The target is peroxiredoxin-5 from a protostome, a member of a family of peroxide-reducing enzymes.

Target sequence: MGSKGPLDIHKEGDKIPSIDLFEDSPANKVNIADLCAGKKVILFAVPGAFTPGCSKTHLPGYVDKAGDLKSAGVAEVVCVSVNDPFVMSAWGKQHNAGGKVRMLADPAAVFTKQLELGADLPPLGGLRSKRYSMVLEDGVIKTLNVEPDGTGLSCSLADKIKV

Starting nanobody sequence: EVQLVESGGGLVQPGGSLRLSCAASGRTDNTLRMGWYRQAPGKGRELVAGIDVSFGLTGYADSVKGRFTISRDNAKNTLYLQMNSLRPEDTAVYYCAFILSDDDDDGEGVKTYWGQGTLVTVSS

Predicted structure:
Amino acid sequence: MGSKGPLDIHKEGDKIPSIDLFEDSPANKVNIADLCAGKKVILFAVPGAFTPGCSKTHLPGYVDKAGDLKSAGVAEVVCVSVNDPFVMSAWGKQHNAGGKVRMLADPAAVFTKQLELGADLPPLGGLRSKRYSMVLEDGVIKTLNVEPDGTGLSCSLADKIKV
Amino acid sequence: EVQLVESGGGLVQPGGSLRLSCAASGRTDNTLRMGWYRQAPGKGRELVAGIDVSFGLTGYADSVKGRFTISRDNAKNTLYLQMNSLRPEDTAVYYCAFILSDDDDDGEGVKTYWGQGTLVTVSS
């Protein structure tokens, strides 16, 4: 979908960084590089949990498609957001993500900053993630689709992902 | 139901300017975002500029940053795209789109409305 910007092309072929994200609570660390090792993974990121576009189409689209993606060889479907893990857990429960999409928090935006995919959204409390999706194979970014305006609802949506 | 009608396309020389308009009719008070997309011959449709009502911001594709400006006139229910310093690679059919919250009782889903498109040709 759409044109790929220079930053998108630059990051394709790179290894996902070894950064701890958090699932369900601050005590439950999930290292994203370890999660991706030896696997095909789909990762999508949103500007914020509970926000309208994220809640009305982005997350539900991947939740609905997760079964088909897993049948096609995807080991994990992962949602990342600059939120705390309690928020991510509650948001995932609202959308019945259990067993379908793992809800991973990037509360200090460490992963987001490392990828240079941040968006400054002061009404949401500051630095958040751009909206994007990626296909990972053994931790290598094979496809990166970043919304051209940072928050759009187009190339990163579930119906656009190709495995 | 929302209907969108684009206008303002045409033939322009490189370096020139055009202003596109998208007149919206119908209920738009549940709009999550509005934007301009373009489709060049043989290519997919791409987002060019957007107003994200949810986050209170505007954004642009890198290829048009600094040259294009999206704006809105709420009183006229009209979305604009001011295109300056036009280049041959900006040649495309330009579409406006509004993404509205689908107001089913559970509050999930969106509905996207598209205009018919307006052709912009940038040629010397």

The site is made mostly of loops. One target loop, from E147 to S154, presents the acidic D149, the polar T151 and the hydrophobic L153. Target L121, P123 and L124 form a nonpolar patch, while P52 and K56 sit in helices, next to T51 and T57. Numbering is sequential along each chain and follows no antibody scheme.

All structures here are computed, and designs are ranked by prediction, with no affinity measured. Each design is made from the parent, meaning the best design so far.

R33→V, in the binder's CDR1, scores far below the starting design. The arginine forms a salt bridge with target D149, hydrogen-bonds to the backbone of T151 and lies against G152 and L153. Valine is too short and nonpolar to reproduce these interactions, which probably explains why no reliable complex is predicted.

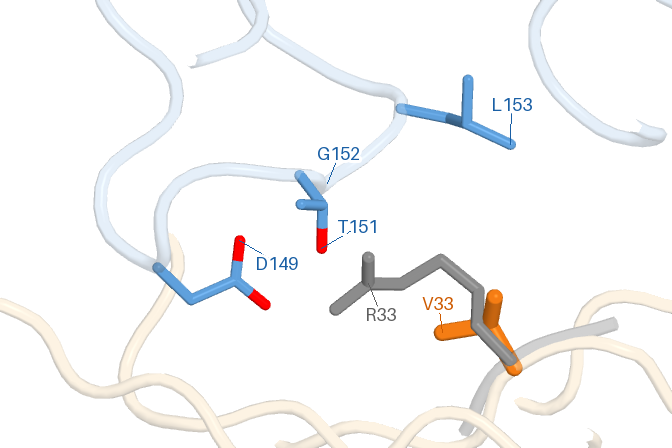
R33→V overlaid on the parent's pose, with the old side chain in gray, the new one in orange and target D149, T151, G152 and L153 in blue. Throughout, dashed lines are the polar contacts of just the one model drawn; the text goes by what most predictions agree on, which may be fewer bonds.

F55→I, in CDR2, is predicted to be beneficial, and this design becomes the parent. Phenylalanine touches target P47, T51, L124 and T151, whereas isoleucine keeps only L124. Elsewhere, binder L32, L57 and E108 gain contacts with target K56, P123 and H95 respectively, and binder D52 loses its hydrogen bond to target T151. The smaller hydrophobe may let the other positions settle better against the surface.

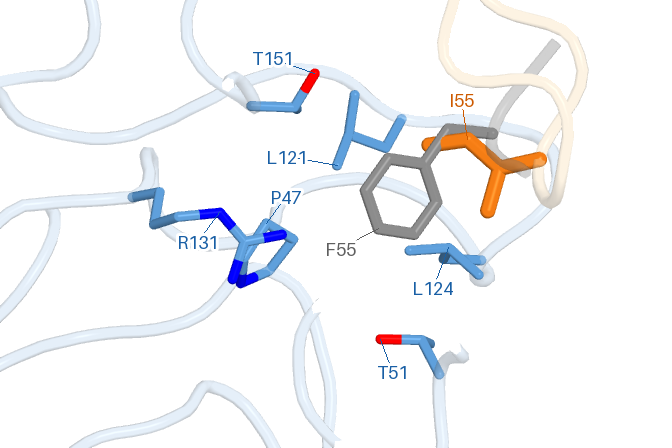
F55→I with target P47, T51, L124 and T151.

In CDR3, E108→I is predicted to be neutral and is not kept. Glutamate rests on target P60 and H95 and hydrogen-bonds to the histidine, while isoleucine retains just P60. The H95 interaction therefore seems to contribute little.

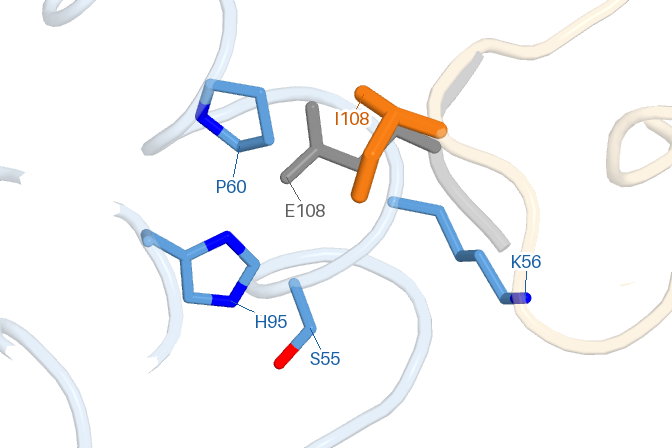
E108→I with target S55, K56, P60 and H95.

Predicted affinity is much lower with D52→H in CDR2. The parent's aspartate only grazes target T151, yet the histidine design cannot be placed with confidence. Direct contacts do not explain this, though a bulky ring may not fit the available space.

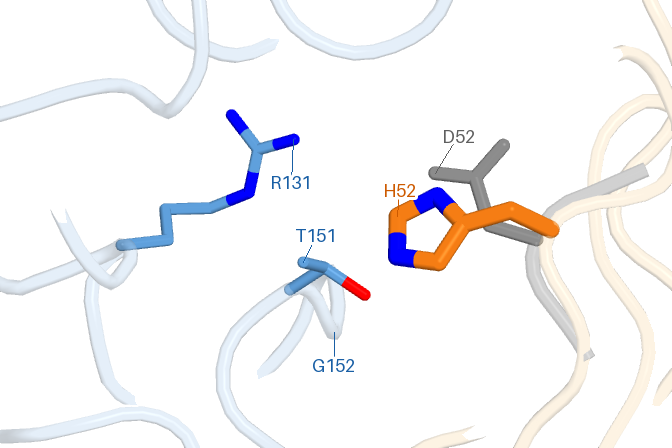
D52→H overlaid on the parent's pose, with target R131, T151 and G152.

S54→D, also in CDR2, is predicted to be strongly deleterious. Serine sits against target P52, and with aspartate the binding mode becomes uncertain. A proline ring offers nothing to compensate a charge, so bringing a carboxylate close to it is plausibly costly.

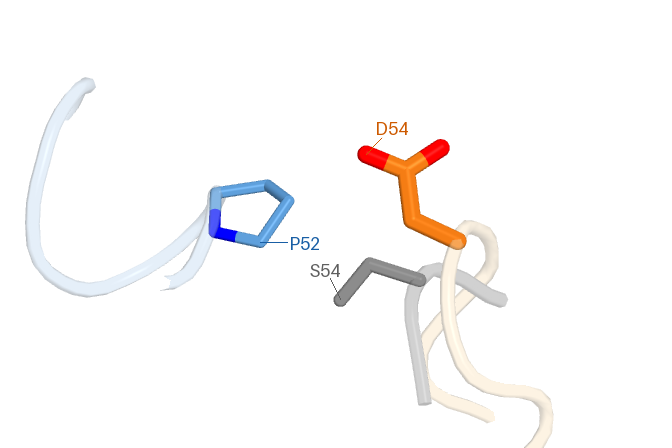
S54→D beside target P52.

The CDR3 mutation V110→T scores below the parent. Valine makes nonpolar contact with target K56 and T57, which threonine trades for a hydrogen bond to T57. The two side chains have nearly the same shape, suggesting that the new bond does not repay the lost packing and the cost of taking a hydroxyl out of water.

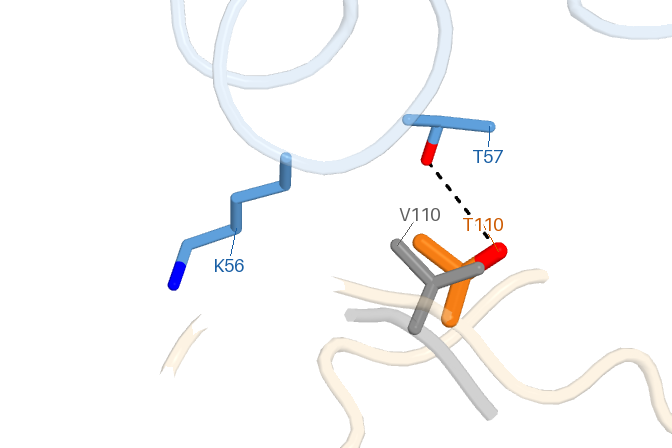
V110→T with target K56 and T57.

G59→K, in CDR2, is predicted to be highly damaging. Glycine lies just within reach of target D149, and the lysine design yields no dependable pose. Although lysine could in principle pair with that aspartate, there may be no room for its long side chain.

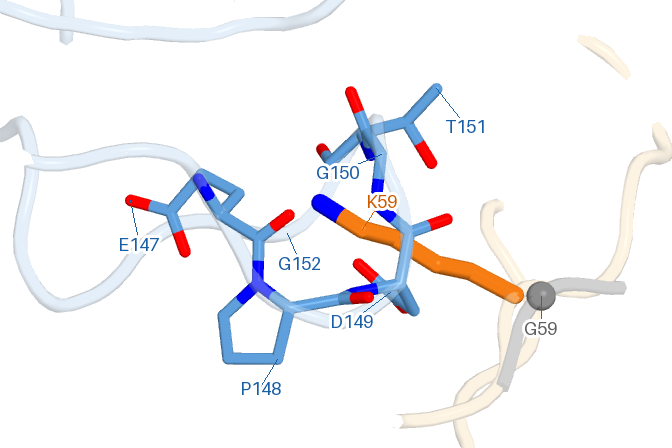
G59→K overlaid on the parent's pose, with the target loop from E147 to G152.

With G109→N in CDR3, the design scores far below the parent. The glycine backbone hydrogen-bonds to the backbone of target K56, which asparagine hardly reaches. Binder G107 also loses its backbone hydrogen bond to that lysine, and binder E108 leaves target P60 and H95. Glycine probably permits a loop shape that brings the two backbones together.

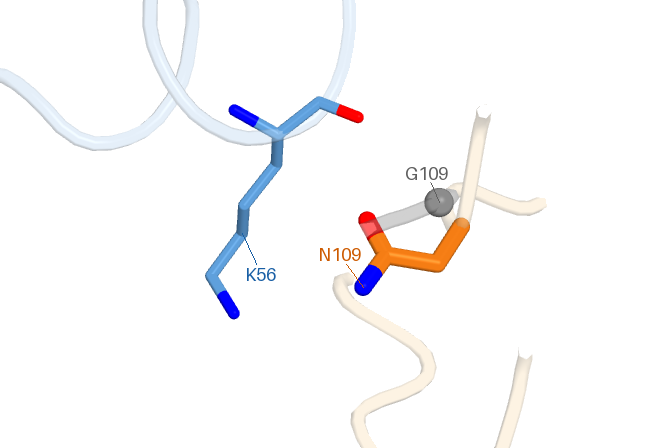
G109→N beside target K56.

G59→S gives a much lower predicted affinity. In place of glycine's slight contact with target D149, there is no convincing arrangement of the complex. Since a small, neutral side chain fares as poorly as lysine, lack of space or a need for glycine's backbone flexibility is a likelier cause than charge.

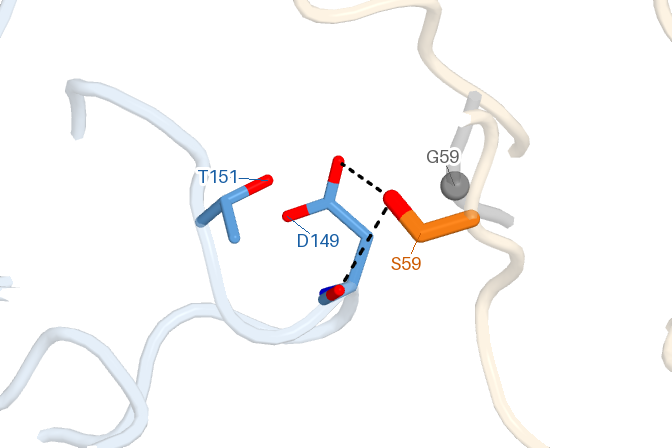
G59→S with target D149 and T151.

Back in CDR1, R33→M is predicted to be strongly deleterious. In this parent, arginine hydrogen-bonds to both the side chain and backbone of target T151, besides pairing with D149 and covering G152 and L153. Methionine is long and flexible but has no charge or side-chain hydrogen-bond donor, and its design has no trustworthy pose. Length alone appears insufficient.

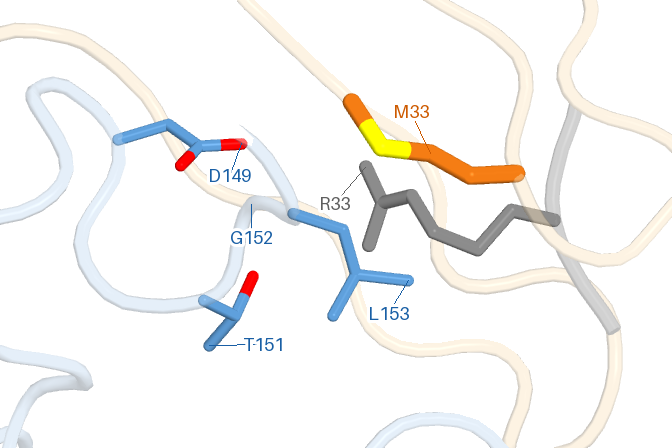
R33→M with target D149, T151, G152 and L153.

R33→N also scores far below the parent, with the complex left uncertain. Asparagine can donate hydrogen bonds, but it is short and neutral, so it presumably cannot engage target D149 and T151 as arginine does.

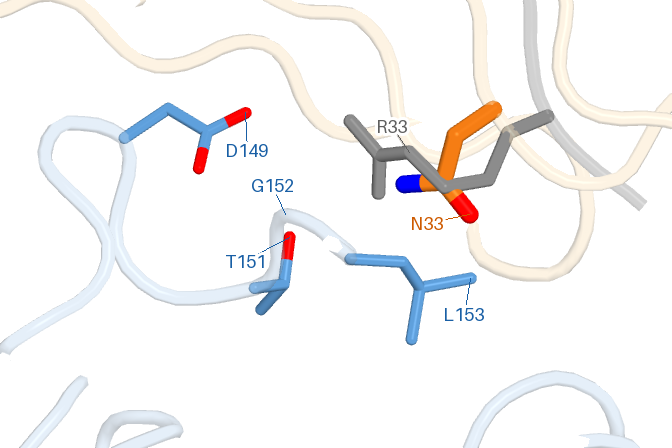
R33→N with target D149, T151, G152 and L153.

Predicted affinity is far lower for V110→Q in CDR3. Valine's fit against target K56 and T57 gives way to an unreliable model. Together with the threonine result, this suggests a preference for a compact, nonpolar side chain.

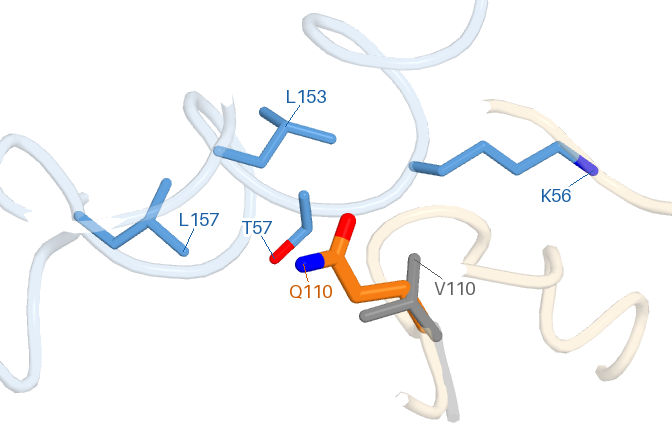
V110→Q overlaid on the parent's pose, with target K56, T57, L153 and L157.

R33→F is predicted to be severely damaging, and no clear binding mode emerges. An aromatic ring might cover target G152 and L153, but it cannot replace the bonds to D149 and T151. The replacements at this position all point to a need for arginine's combination of reach, charge and hydrogen bonding.

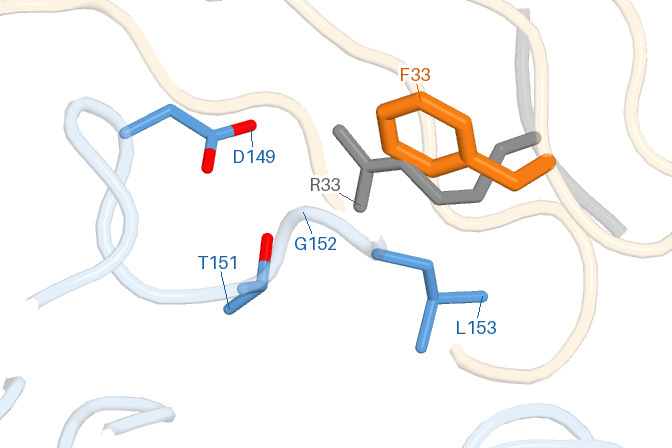
R33→F with target D149, T151, G152 and L153.

The design carrying S54→G in CDR2 scores far below the parent. Removing the side chain leaves only marginal contact with target P52, and in CDR3, G107 loses its hydrogen bond to target K56 and E108 its packing against target H95. Considering aspartate as well, serine may suit this spot because it fills a small space without adding charge.

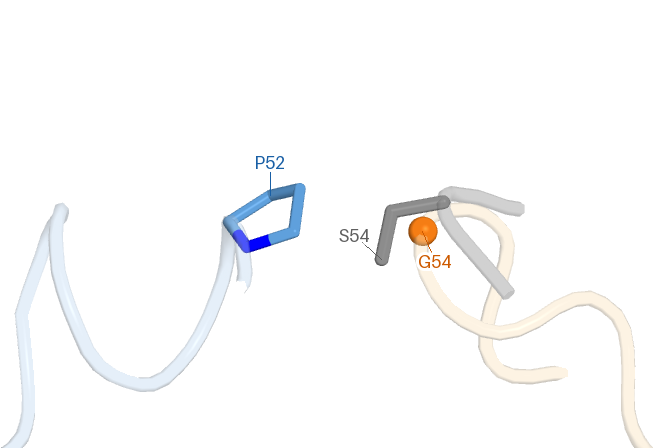
S54→G beside target P52.

I55→V, in CDR2, is predicted to be highly deleterious. Isoleucine reaches target L124, whereas the valine design, only one carbon smaller, cannot be positioned reliably. The size window seems narrow, with phenylalanine perhaps too bulky and valine too short.

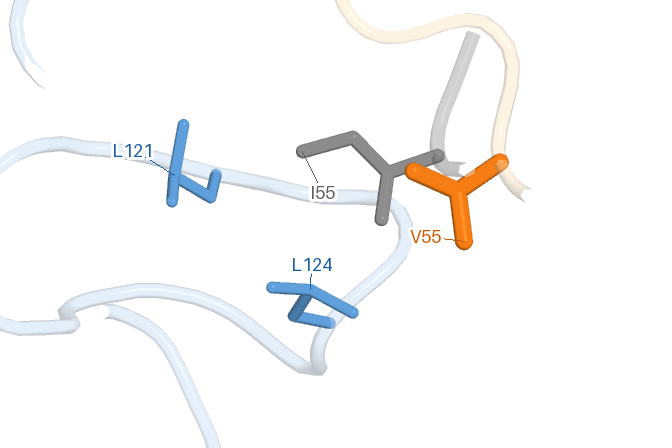
I55→V with target L121 and L124.

L57→V, in CDR2, scores above the parent and is carried forward alongside F55→I. Both leucine and valine lie against target L121 and P123, so the contacts do not explain the gain, although the shorter, β-branched residue may fit more easily. Binder G107 loses its hydrogen bond to target K56, and binder E108 its contact with target H95. Those losses alone are thus unlikely to account for the results of G109→N and S54→G.

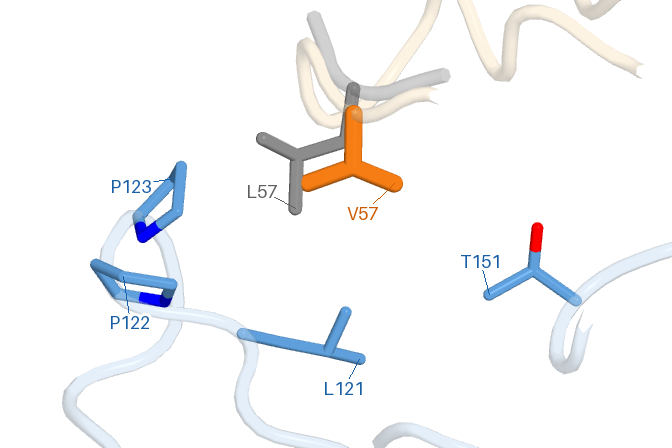
L57→V with target L121, P122, P123 and T151.

In CDR3, S101→W has a much lower predicted affinity than the new parent. Serine touches target K56 and hydrogen-bonds to it, while tryptophan leaves the nanobody without a well-defined placement. The large indole probably crowds the lysine and the surrounding loop.

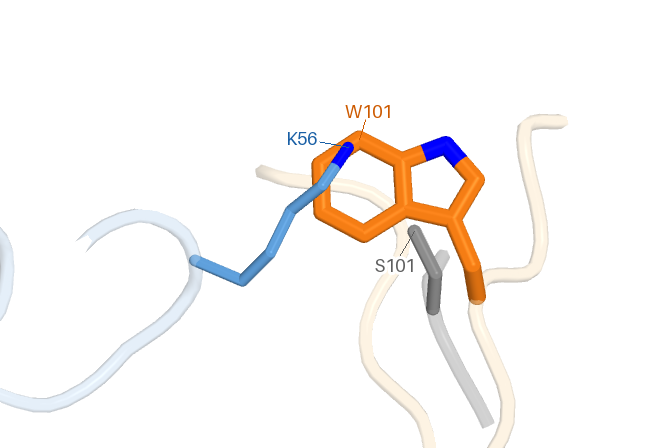
S101→W overlaid on the parent's pose, with target K56.

S101→D is predicted to be tolerated, scoring about level with the parent, so serine stays. Aspartate keeps the contact with target K56 and replaces the hydrogen bond with a salt bridge. The added attraction may be offset by the cost of desolvating the charges.

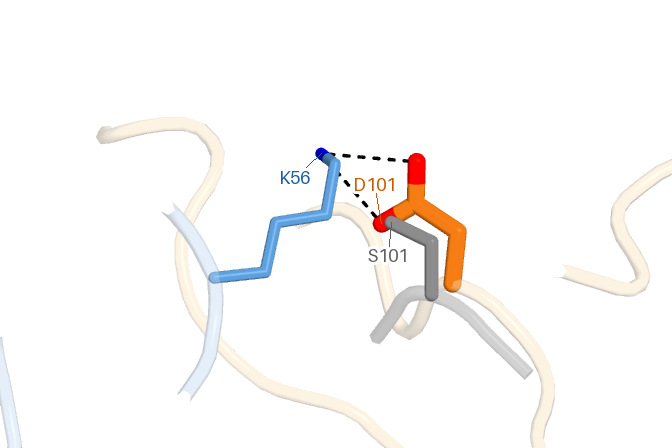
S101→D beside target K56.

The best design overall is F55→I/L57→V. It scores far above the starting design, and its interface is predicted with moderate confidence.

Final sequence: EVQLVESGGGLVQPGGSLRLSCAASGRTDNTLRMGWYRQAPGKGRELVAGIDVSIGVTGYADSVKGRFTISRDNAKNTLYLQMNSLRPEDTAVYYCAFILSDDDDDGEGVKTYWGQGTLVTVSS

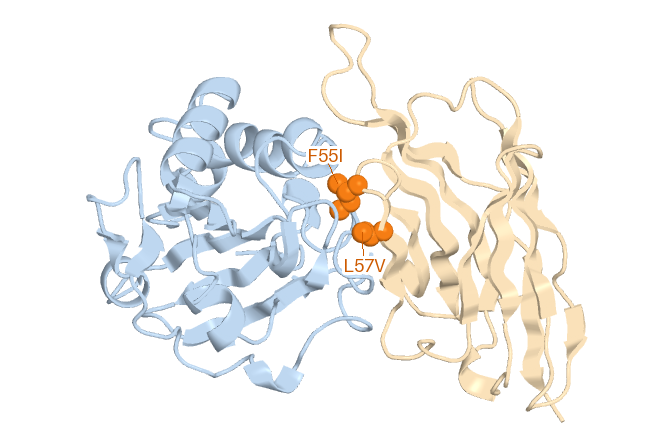
The final complex, with the target in pale blue, the binder in pale orange and the side chains of F55→I/L57→V as orange spheres.

The predictions favor a binder that holds the target's D149 loop through arginine at position 33, which pairs with D149, hydrogen-bonds to T151 and covers G152 and L153. In the final model, binder L47 and I99 add packing against this loop and the binder's G50 backbone adds a hydrogen bond, though these positions are untested. Binder G59 and D52 are best retained despite their slight contacts. Against the target's nonpolar patch, the preference is for closely sized, branched hydrophobes: isoleucine at 55 on target T51 and L124, and valine at 57 on target L121 and P123.

On the helical side of the site, the predictions favor serine at binder position 54 against target P52, a small hydrogen-bond acceptor at 101 for target K56, glycine at 109 to pair with that lysine's backbone, and valine at 110 against target T57. The changes to avoid in the binder are removing the arginine at 33, adding side chains at 59 or 109, adding bulk at 52 or 101, charging or deleting the side chain at 54, shortening the isoleucine at 55 and making 110 polar.